A methionine sits on a β-strand at the surface of peptide deformylase, offering a flexible, nonpolar side chain to anything that docks there. Small residues lie beside it, and charged ones ring the site. All structures and binding effects described here were predicted by computation, and none was measured in a laboratory.

The target's sequence: MSILKIARMGHPVLLAPAAVVEDVDAPEVQALIGAMAETLADAGGVGLAAPQVHVPLRLFLFHVPASRAEGGIALPLRAVINPMVTPLEGEGKELGWEGCLSIPGLRAAVPRWKAIRLAGVSQEGEAFEEIFTGFAARVVQHETDHLEGVLYPMRMEDFRLFGYNEELDRYGQELL

The starting binder, a 78-residue helical minibinder: DEEQRALDEIFAAYRRALEDGRGQGPEMLRQAFENGSAIALQTAKRKGLDLEAVRRKLEEIYREFQRLQAEDERRRRR

The predicted pose of the binder on its target:
């Protein structure tokens, strides 16, 4: 079991752009993916970027449980390496709640593009391009931001929509 | 042939990434070059292509887009 420490907001590793992964097949990259998968499962989130575990590489993992997925079909855990995100601007943006393992106990309403095109490399070393919409698009944008040194508070427009999870669980739906 | 078809596909995807970056400015073009090159080289490696030849072509294409970006800047100033 390889549970990695998660960097918290304030740590400089979260503020710097991450480096390109040169070799997906490298044993250390594959080991990192495995350790990140265990760390994410332990923490209970939907996504984790390598800078959050103190490794400044362009790599993140994400999954979408069926309860959060459009159409009710879960997206299983996958690694995304060297991602590039292009917004599909015709659908515009939408406001939605986001939390972050690096900012525990809080969440905020954050505007994100409703649809995006993601290009990257899989854990198996295969290049892909894929369109994501809705919550999946939100997760991908959130995780890719980590690779640019961007945390979700930097994307917020209304700080009245930011607070502790316990309070927002009780009152937050009235705010959106 | 198969090799040329694979190269054409790699460079087409790369050009799309550069075009997207070009529309967002010089810094985004540079990032598209770095990220797009990493993807292209990983694909070339998996297909057994000549990595040095691919790298040279990626740089050549990037220089082409840098020239186009400079023209974009001049046109906006006119």
């Amino acid at each position: 079991m390889s549970i990695l420490k998660i960097a918290r907001m304030g740590h400089p590793v979260l503020l710097a752009p991450a480096a390109v992964v040169e070799d997906v097949d490298a044993p250390e990259v594959q080991a990192l993916i495995g350790a990140m998968a265990e760390t994410l499962a332990d923490a209970g989130g939907v996504g984790l970027a390598a800078p959050q575990v103190h490794v400044p590489l362009r790599l993140f993992l994400f999954h979408v449980p069926a309860s959060r997925a459009e159409g009710g079909i879960a997206l299983p855990l996958r690694a995304v390496i060297n991602p590039m995100v292009t917004p599909l601007e015709g659908e515009g943006k939408e406001l939605g709640w986001e939390g972050c393992l690096s900012i525990p106990g809080l969440r905020a309403a954050v505007p994100r593009w409703k649809a995006i095109r993601l290009a990257g490399v899989s854990q198996e070393g295969e290049a892909f391009e894929e369109i994501f919409t809705g919550f999946a698009a939100r997760v991908v944008q959130h995780e890719t931001d980590h690779l640019e040194g961007v945390l979700y508070p930097m994307r917020m427009e209304d700080f009245r929509l930011f607070g502790y999870n316990e309070e927002l669980d009780r009152y937050g739906q009235e705010l959106l | 042939d198969e090799e040329q078809r694979a190269l054409d596909e790699i460079f087409a995807a790369y050009r799309r990434a550069l075009e997207d970056g070009r529309g967002q400015g010089p810094e985004m073009l540079r990032q598209a070059f770095e990220n797009g090159s990493a993807i292209a080289l990983q694909t070339a490696k998996r297909k057994g292509l000549d990595l040095e030849a691919v790298r040279r072509k990626l740089e050549e294409i990037y220089r082409e887009f840098q020239r186009l970006q400079a023209e974009d800047e001049r046109r906006r100033r006119r």

On the binder's first helix, Ala17 lay against that methionine, target Met84, while Arg16 paired with target Glu129 and Asp20 engaged target Thr86 and Arg117. On its second helix, Asn35 hydrogen-bonded to target Arg58, Ala38 rested on target Val20 and Asn82, and Ile39 covered the target strand from Ala119 to Val121. Farther along, binder Gln42, Lys45 and Arg46 met the acidic loops around target Asp23 and Glu126.

The first design carried R16N, A17Y and D20H, which pushed predicted binding sharply downward. No reliable docking arrangement emerged. The changes removed the charges that had paired with target Glu129 and Arg117 and put a bulky ring where a methyl group had met target Met84, and any of these could have hurt.

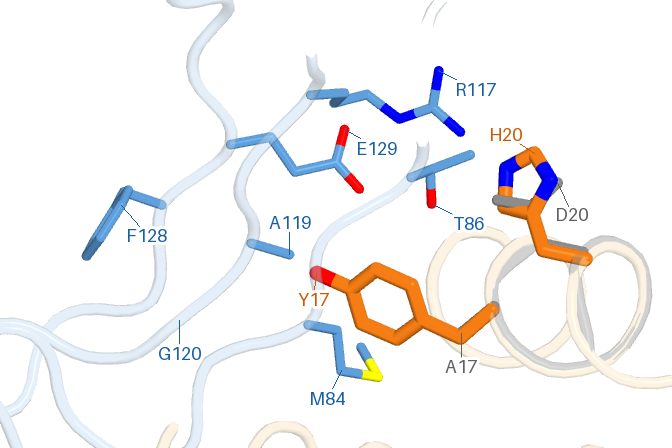
A17Y and D20H overlaid on the earlier pose near target Met84, Thr86 and Arg117, with old side chains gray, new ones orange and target residues blue. These views use one predicted model apiece and draw its polar contacts as dashes; a bond that most other predictions lack is treated as absent in the text.

With D20E, A38Q and R46K, modelled binding came out far weaker than for the starting reference, and the binder could not be placed with confidence. Charge was conserved, so geometry was the likelier problem. Glutamine may have crowded target Val20 and Asn82, or lysine may have failed to copy arginine's hydrogen bond to the backbone of target Glu124.

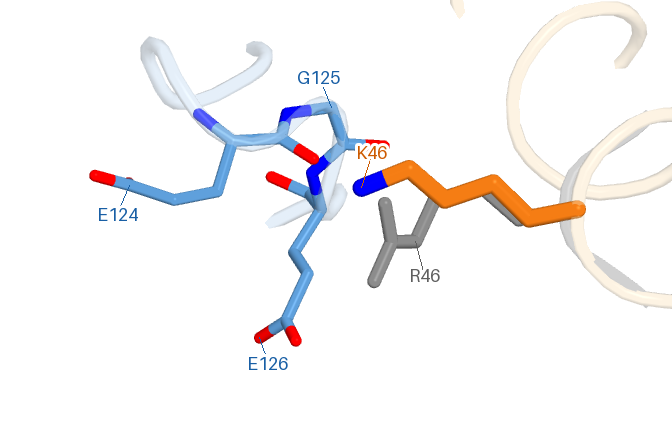
R46K overlaid on the earlier pose beside target Glu124, Gly125 and Glu126.

Introducing E2A and K57R left predicted binding essentially intact, and the reference stayed the same. Neither position, one on the first helix and one on the third, kept contact with the target before or after.

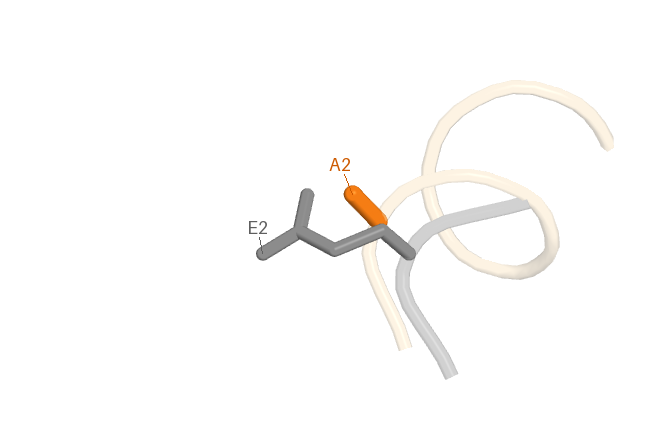
E2A, with no target residue near enough to draw.

For A13R, Q31R and N35V, binding was expected to rise a great deal. Binder Gln31 had only grazed target Glu148, whereas arginine formed a salt bridge with it and a hydrogen bond to the backbone of target Ala18, despite the like charge of target Arg58 nearby. Binder Val35 gave up asparagine's hydrogen bond but nestled among target Val20, Arg58, Asn82 and Met84, suggesting a good fit for a compact nonpolar group. Binder Arg13 brushed target Ala127 through Glu129, where alanine had made no lasting contact, and the salt bridge from binder Asp20 lapsed. No one change could be credited, and all three were carried forward in the new reference.

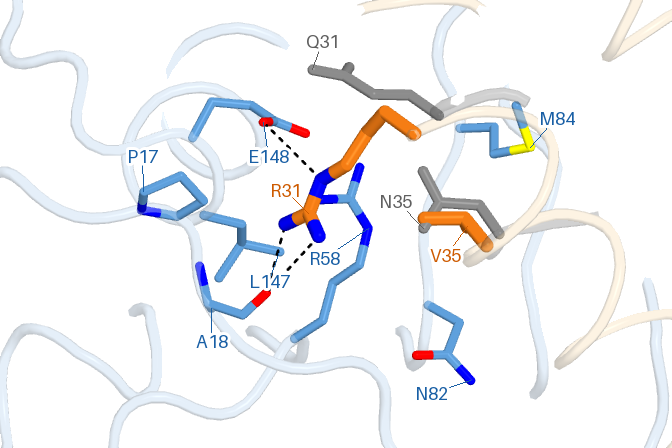
N35V and Q31R among target Ala18, Arg58, Asn82, Met84 and Glu148.

Given A17I, R31K and I39L, computed binding dropped. Binder Lys31 kept the salt bridge to target Glu148 but lost the backbone hydrogen bond. Binder Ile17 lay against target Ala119 instead of Met84, binder Val35 also left that methionine, and binder Leu39 added target Gly120. Lysine's more limited hydrogen bonding or leucine's different branching may have outweighed the new contacts.

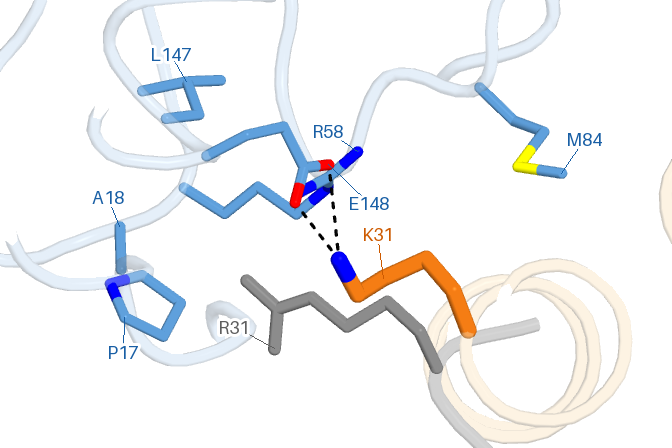
R31K near target Ala18, Arg58 and Glu148.

Together, V35L, I39A and R46Y drove predicted binding steeply down. Binder Leu35 lost valine's contacts with target Val20 and Met84, and binder Ala39 scarcely reached target Val121. Binder Tyr46 leaned on target Glu126 without arginine's hydrogen bonds to the backbone of that loop. The second helix seemed to have loosened at several points.

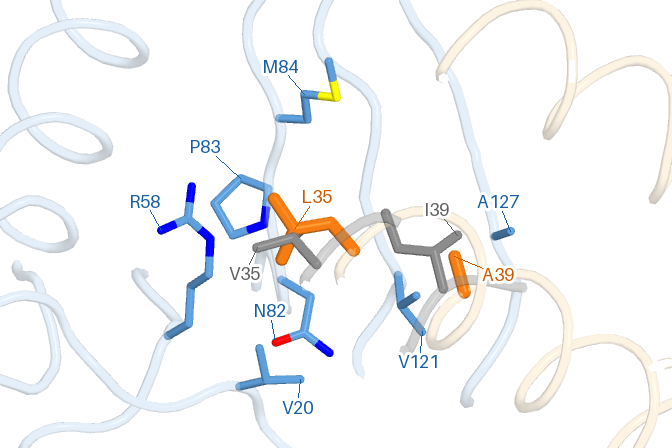
V35L and I39A near target Val20, Asn82, Met84 and Val121.

With V35M, I39R and K45S, modelled binding was much weaker than for the reference, and no dependable pose was found. Arginine brought a long, charged side chain to the nonpolar contact with target Val121, while serine could not replace lysine's salt bridges to target Asp23 and Asp25. Either seemed costly, as did lengthening binder Val35.

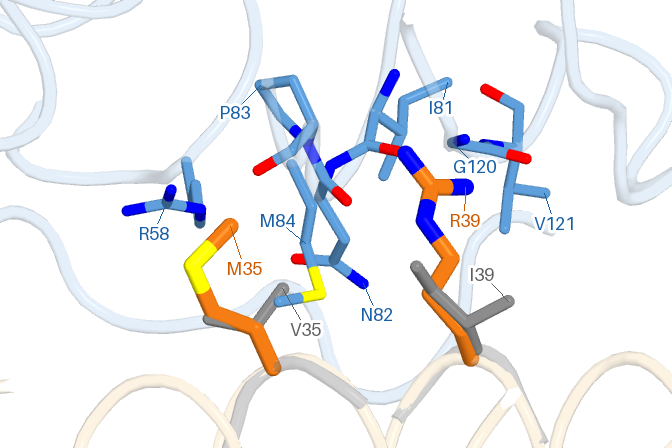
V35M and I39R overlaid on the earlier pose near target Arg58, Met84 and Val121.

Introducing V35Y and K45A greatly lowered predicted binding. Binder Tyr35 hydrogen-bonded to target Arg58 but no longer lay against target Asn82 or Met84, and binder Ala45 left the target's aspartates behind. Binder Ala17 and Ala38 also lost packing, as though the ring had propped the helices away from the surface.

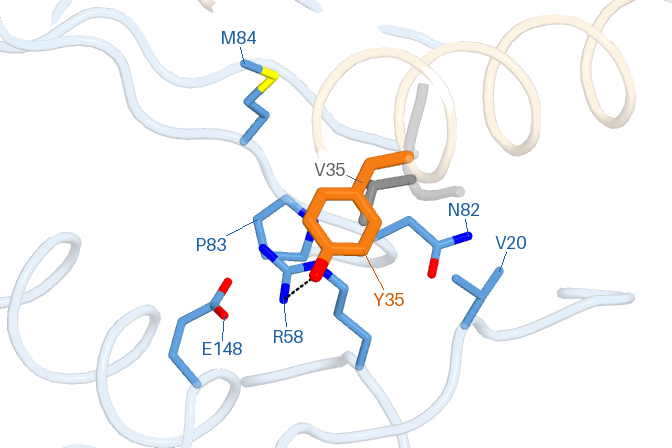
V35Y among target Val20, Arg58, Asn82 and Met84.

For R13Q, I39R and K45A, binding was expected to fall a long way. The pose was too uncertain to read contacts from. This design again combined a charge at binder position 39 with the loss of binder Lys45, and keeping binder Val35 did not rescue it.

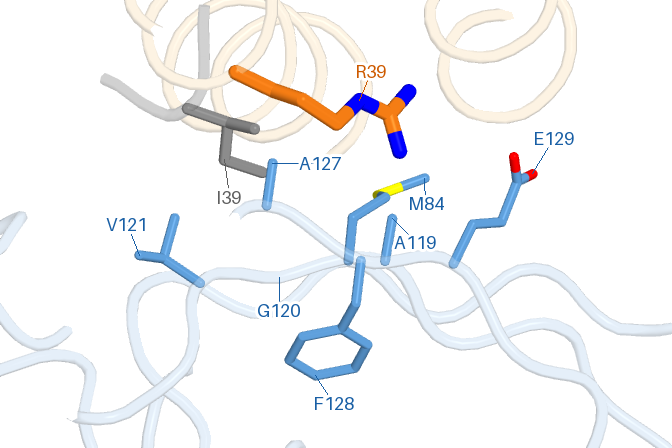
I39R near target Ala119, Gly120, Val121 and Ala127.

Computed binding, given R13Q and I39P, dropped heavily, again without a trustworthy pose. Proline lacks the amide hydrogen a helix needs, so it may have distorted the second helix as well as removing isoleucine from target Val121. The loss of binder Arg13's light contacts could not be judged separately.

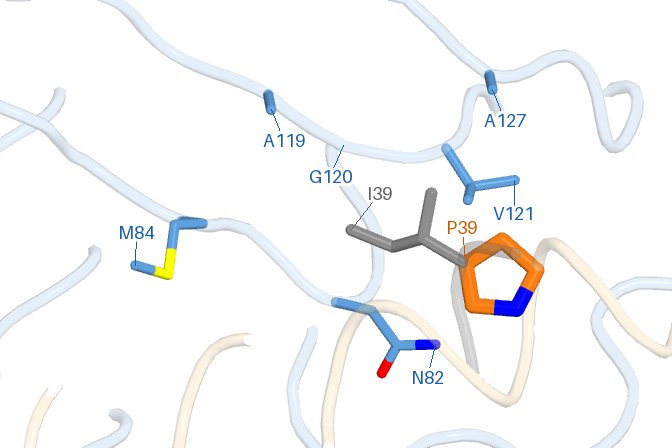
I39P near target Ala119, Gly120 and Val121.

The changes R31W, V35E and K45R sent predicted binding far downward, and the binder found no convincing placement. Tryptophan could not form the salt bridge to target Glu148. Glutamate put a charge where valine had touched target Val20 and Met84, probably a poor trade even with target Arg58 close by.

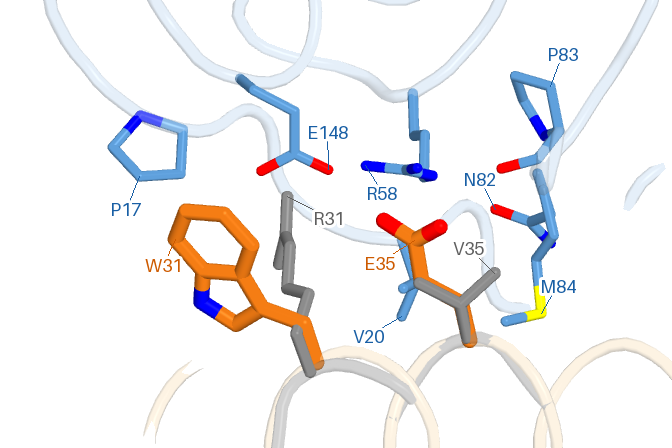
V35E and R31W overlaid on the earlier pose near target Val20, Arg58, Met84 and Glu148.

With R16P and V35L, modelled binding came out far below that of the reference. Binder Pro16 lost the salt bridge to target Glu129 and may have strained the first helix. Binder Leu35 kept target Arg58, Asn82 and Met84 but again missed Val20. That was a modest difference, so the proline was the likelier cause, though it was not tested alone.

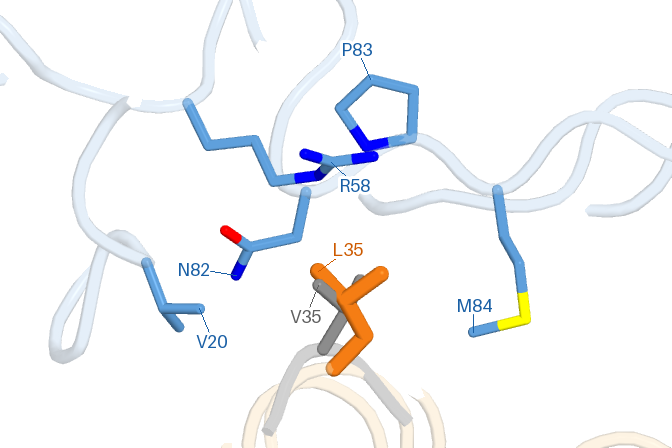
V35L among target Val20, Arg58, Asn82 and Met84.

Introducing A17L and Q24M raised predicted binding, and both changes joined the reference. Binder Leu17 rested on target Ala119, whereas alanine had touched target Met84. Binder Met24 skimmed target Met84, Val85 and Pro87, where glutamine had made no lasting contact. Elsewhere, binder Arg13 settled on target Ala127, binder Asp20 regained target Arg117 and binder Ile39 regained target Gly120, while binder Val35 left the target methionine. Fuller nonpolar coverage of the strands was a plausible reason. However, the weaker design containing A17I had made much the same shifts, so these contacts alone did not explain the gain.

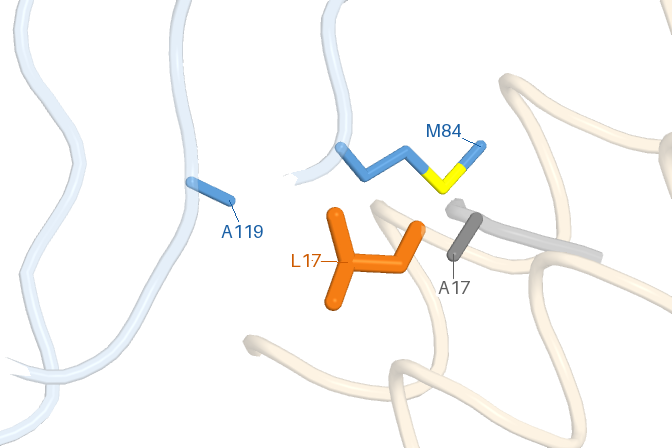
A17L beside target Met84 and Ala119.

For L17P and I39L, binding was expected to fall severely, and no pose could be trusted. Proline took the leucine off target Ala119 and probably disrupted the first helix. I39L had now appeared in two weaker designs, but always in company, so its own cost remained uncertain.

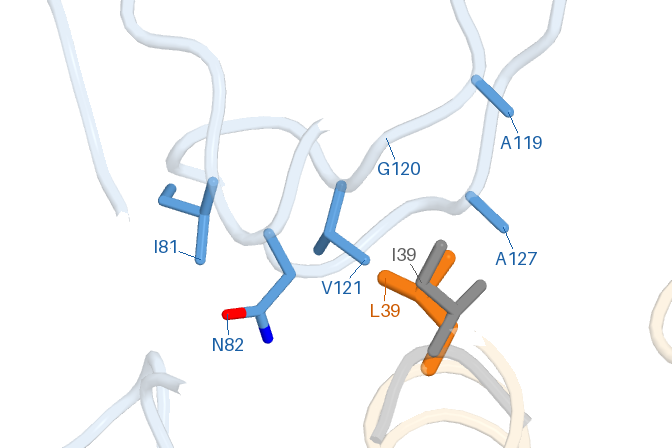
I39L near target Ala119, Gly120 and Val121.

Given T43S, A53E and D72A, computed binding stayed about level, and the changes were not kept. Binder Ser43 grazed target Ala127 just as threonine had, and the two positions on the third helix had no persistent target contact in either form.

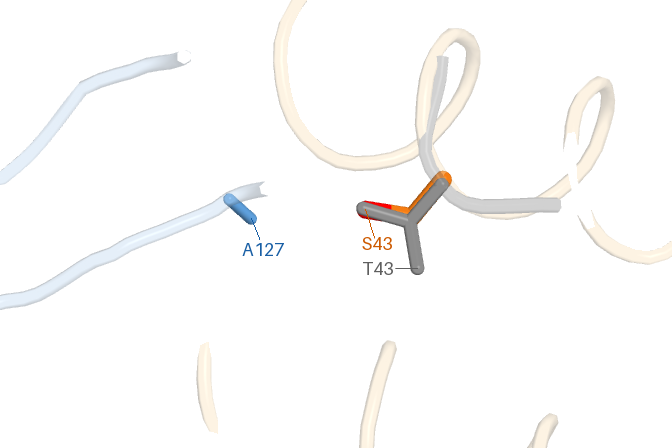
T43S beside target Ala127.

The pair E27K and I39T pushed predicted binding downward. Binder Lys27 came within light contact of target Glu148 but formed no salt bridge. Binder Thr39 kept target Val121 and lost Gly120, while binder Leu17 slipped from target Ala119 to Met84. A smaller, more polar side chain probably covered this strand less well than isoleucine had.

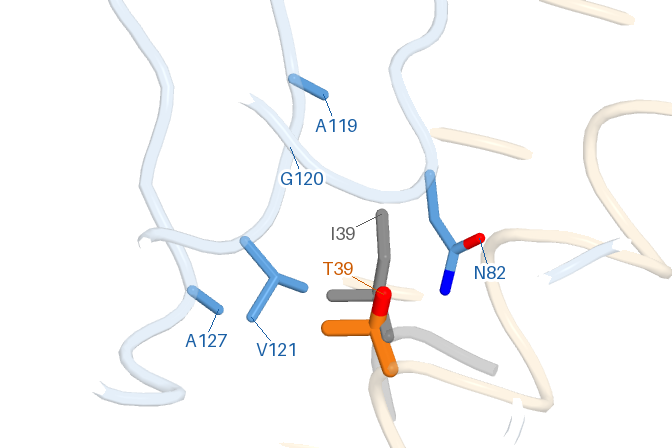
I39T near target Ala119, Gly120 and Val121.

The best design overall therefore carried A13R, A17L, Q24M, Q31R and N35V. It was predicted to bind far better than the start, with a confidently modelled interface.

Its sequence: DEEQRALDEIFARYRRLLEDGRGMGPEMLRRAFEVGSAIALQTAKRKGLDLEAVRRKLEEIYREFQRLQAEDERRRRR

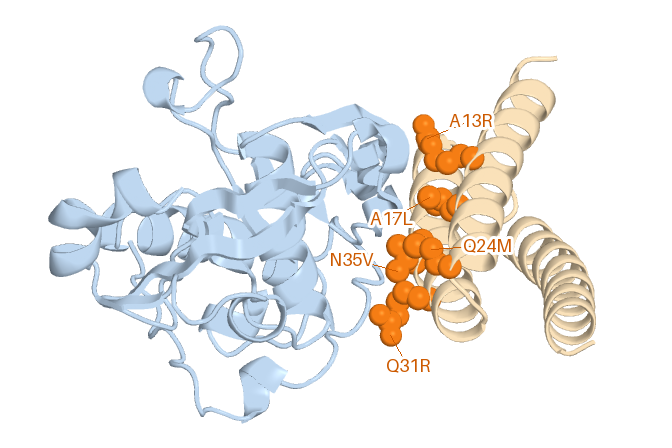
The whole final complex, with the target pale blue, the binder pale orange and side chains that differ from the start as orange spheres.

The predictions favored a binder with a closely fitted nonpolar center: leucine at position 17 against target Ala119, a compact valine at 35 against target Arg58 and Asn82, and isoleucine at 39 across target Gly120 and Val121. Small residues completed that surface, with binder Ala32 on target Met84 and binder Ala38 on target Val20. Binder Met24 came with a gain, although its contacts were slight.

Around this center, the favored side chains mostly complemented the target's charges. Binder Arg13 and Arg16 paired with target Glu129, binder Asp20 with target Arg117, binder Arg31 with target Glu148, binder Lys45 with target Asp23, and binder Arg46 with target Glu126. Binder Gln42 and Arg46 also hydrogen-bonded to the backbone of the target's loops.

Since the changes always came in groups, each preference remained an inference. On that footing, the predictions favored keeping the charged rim and avoiding prolines in the contacting helices, large or charged side chains at binder position 35, and small, polar or charged ones at binder position 39.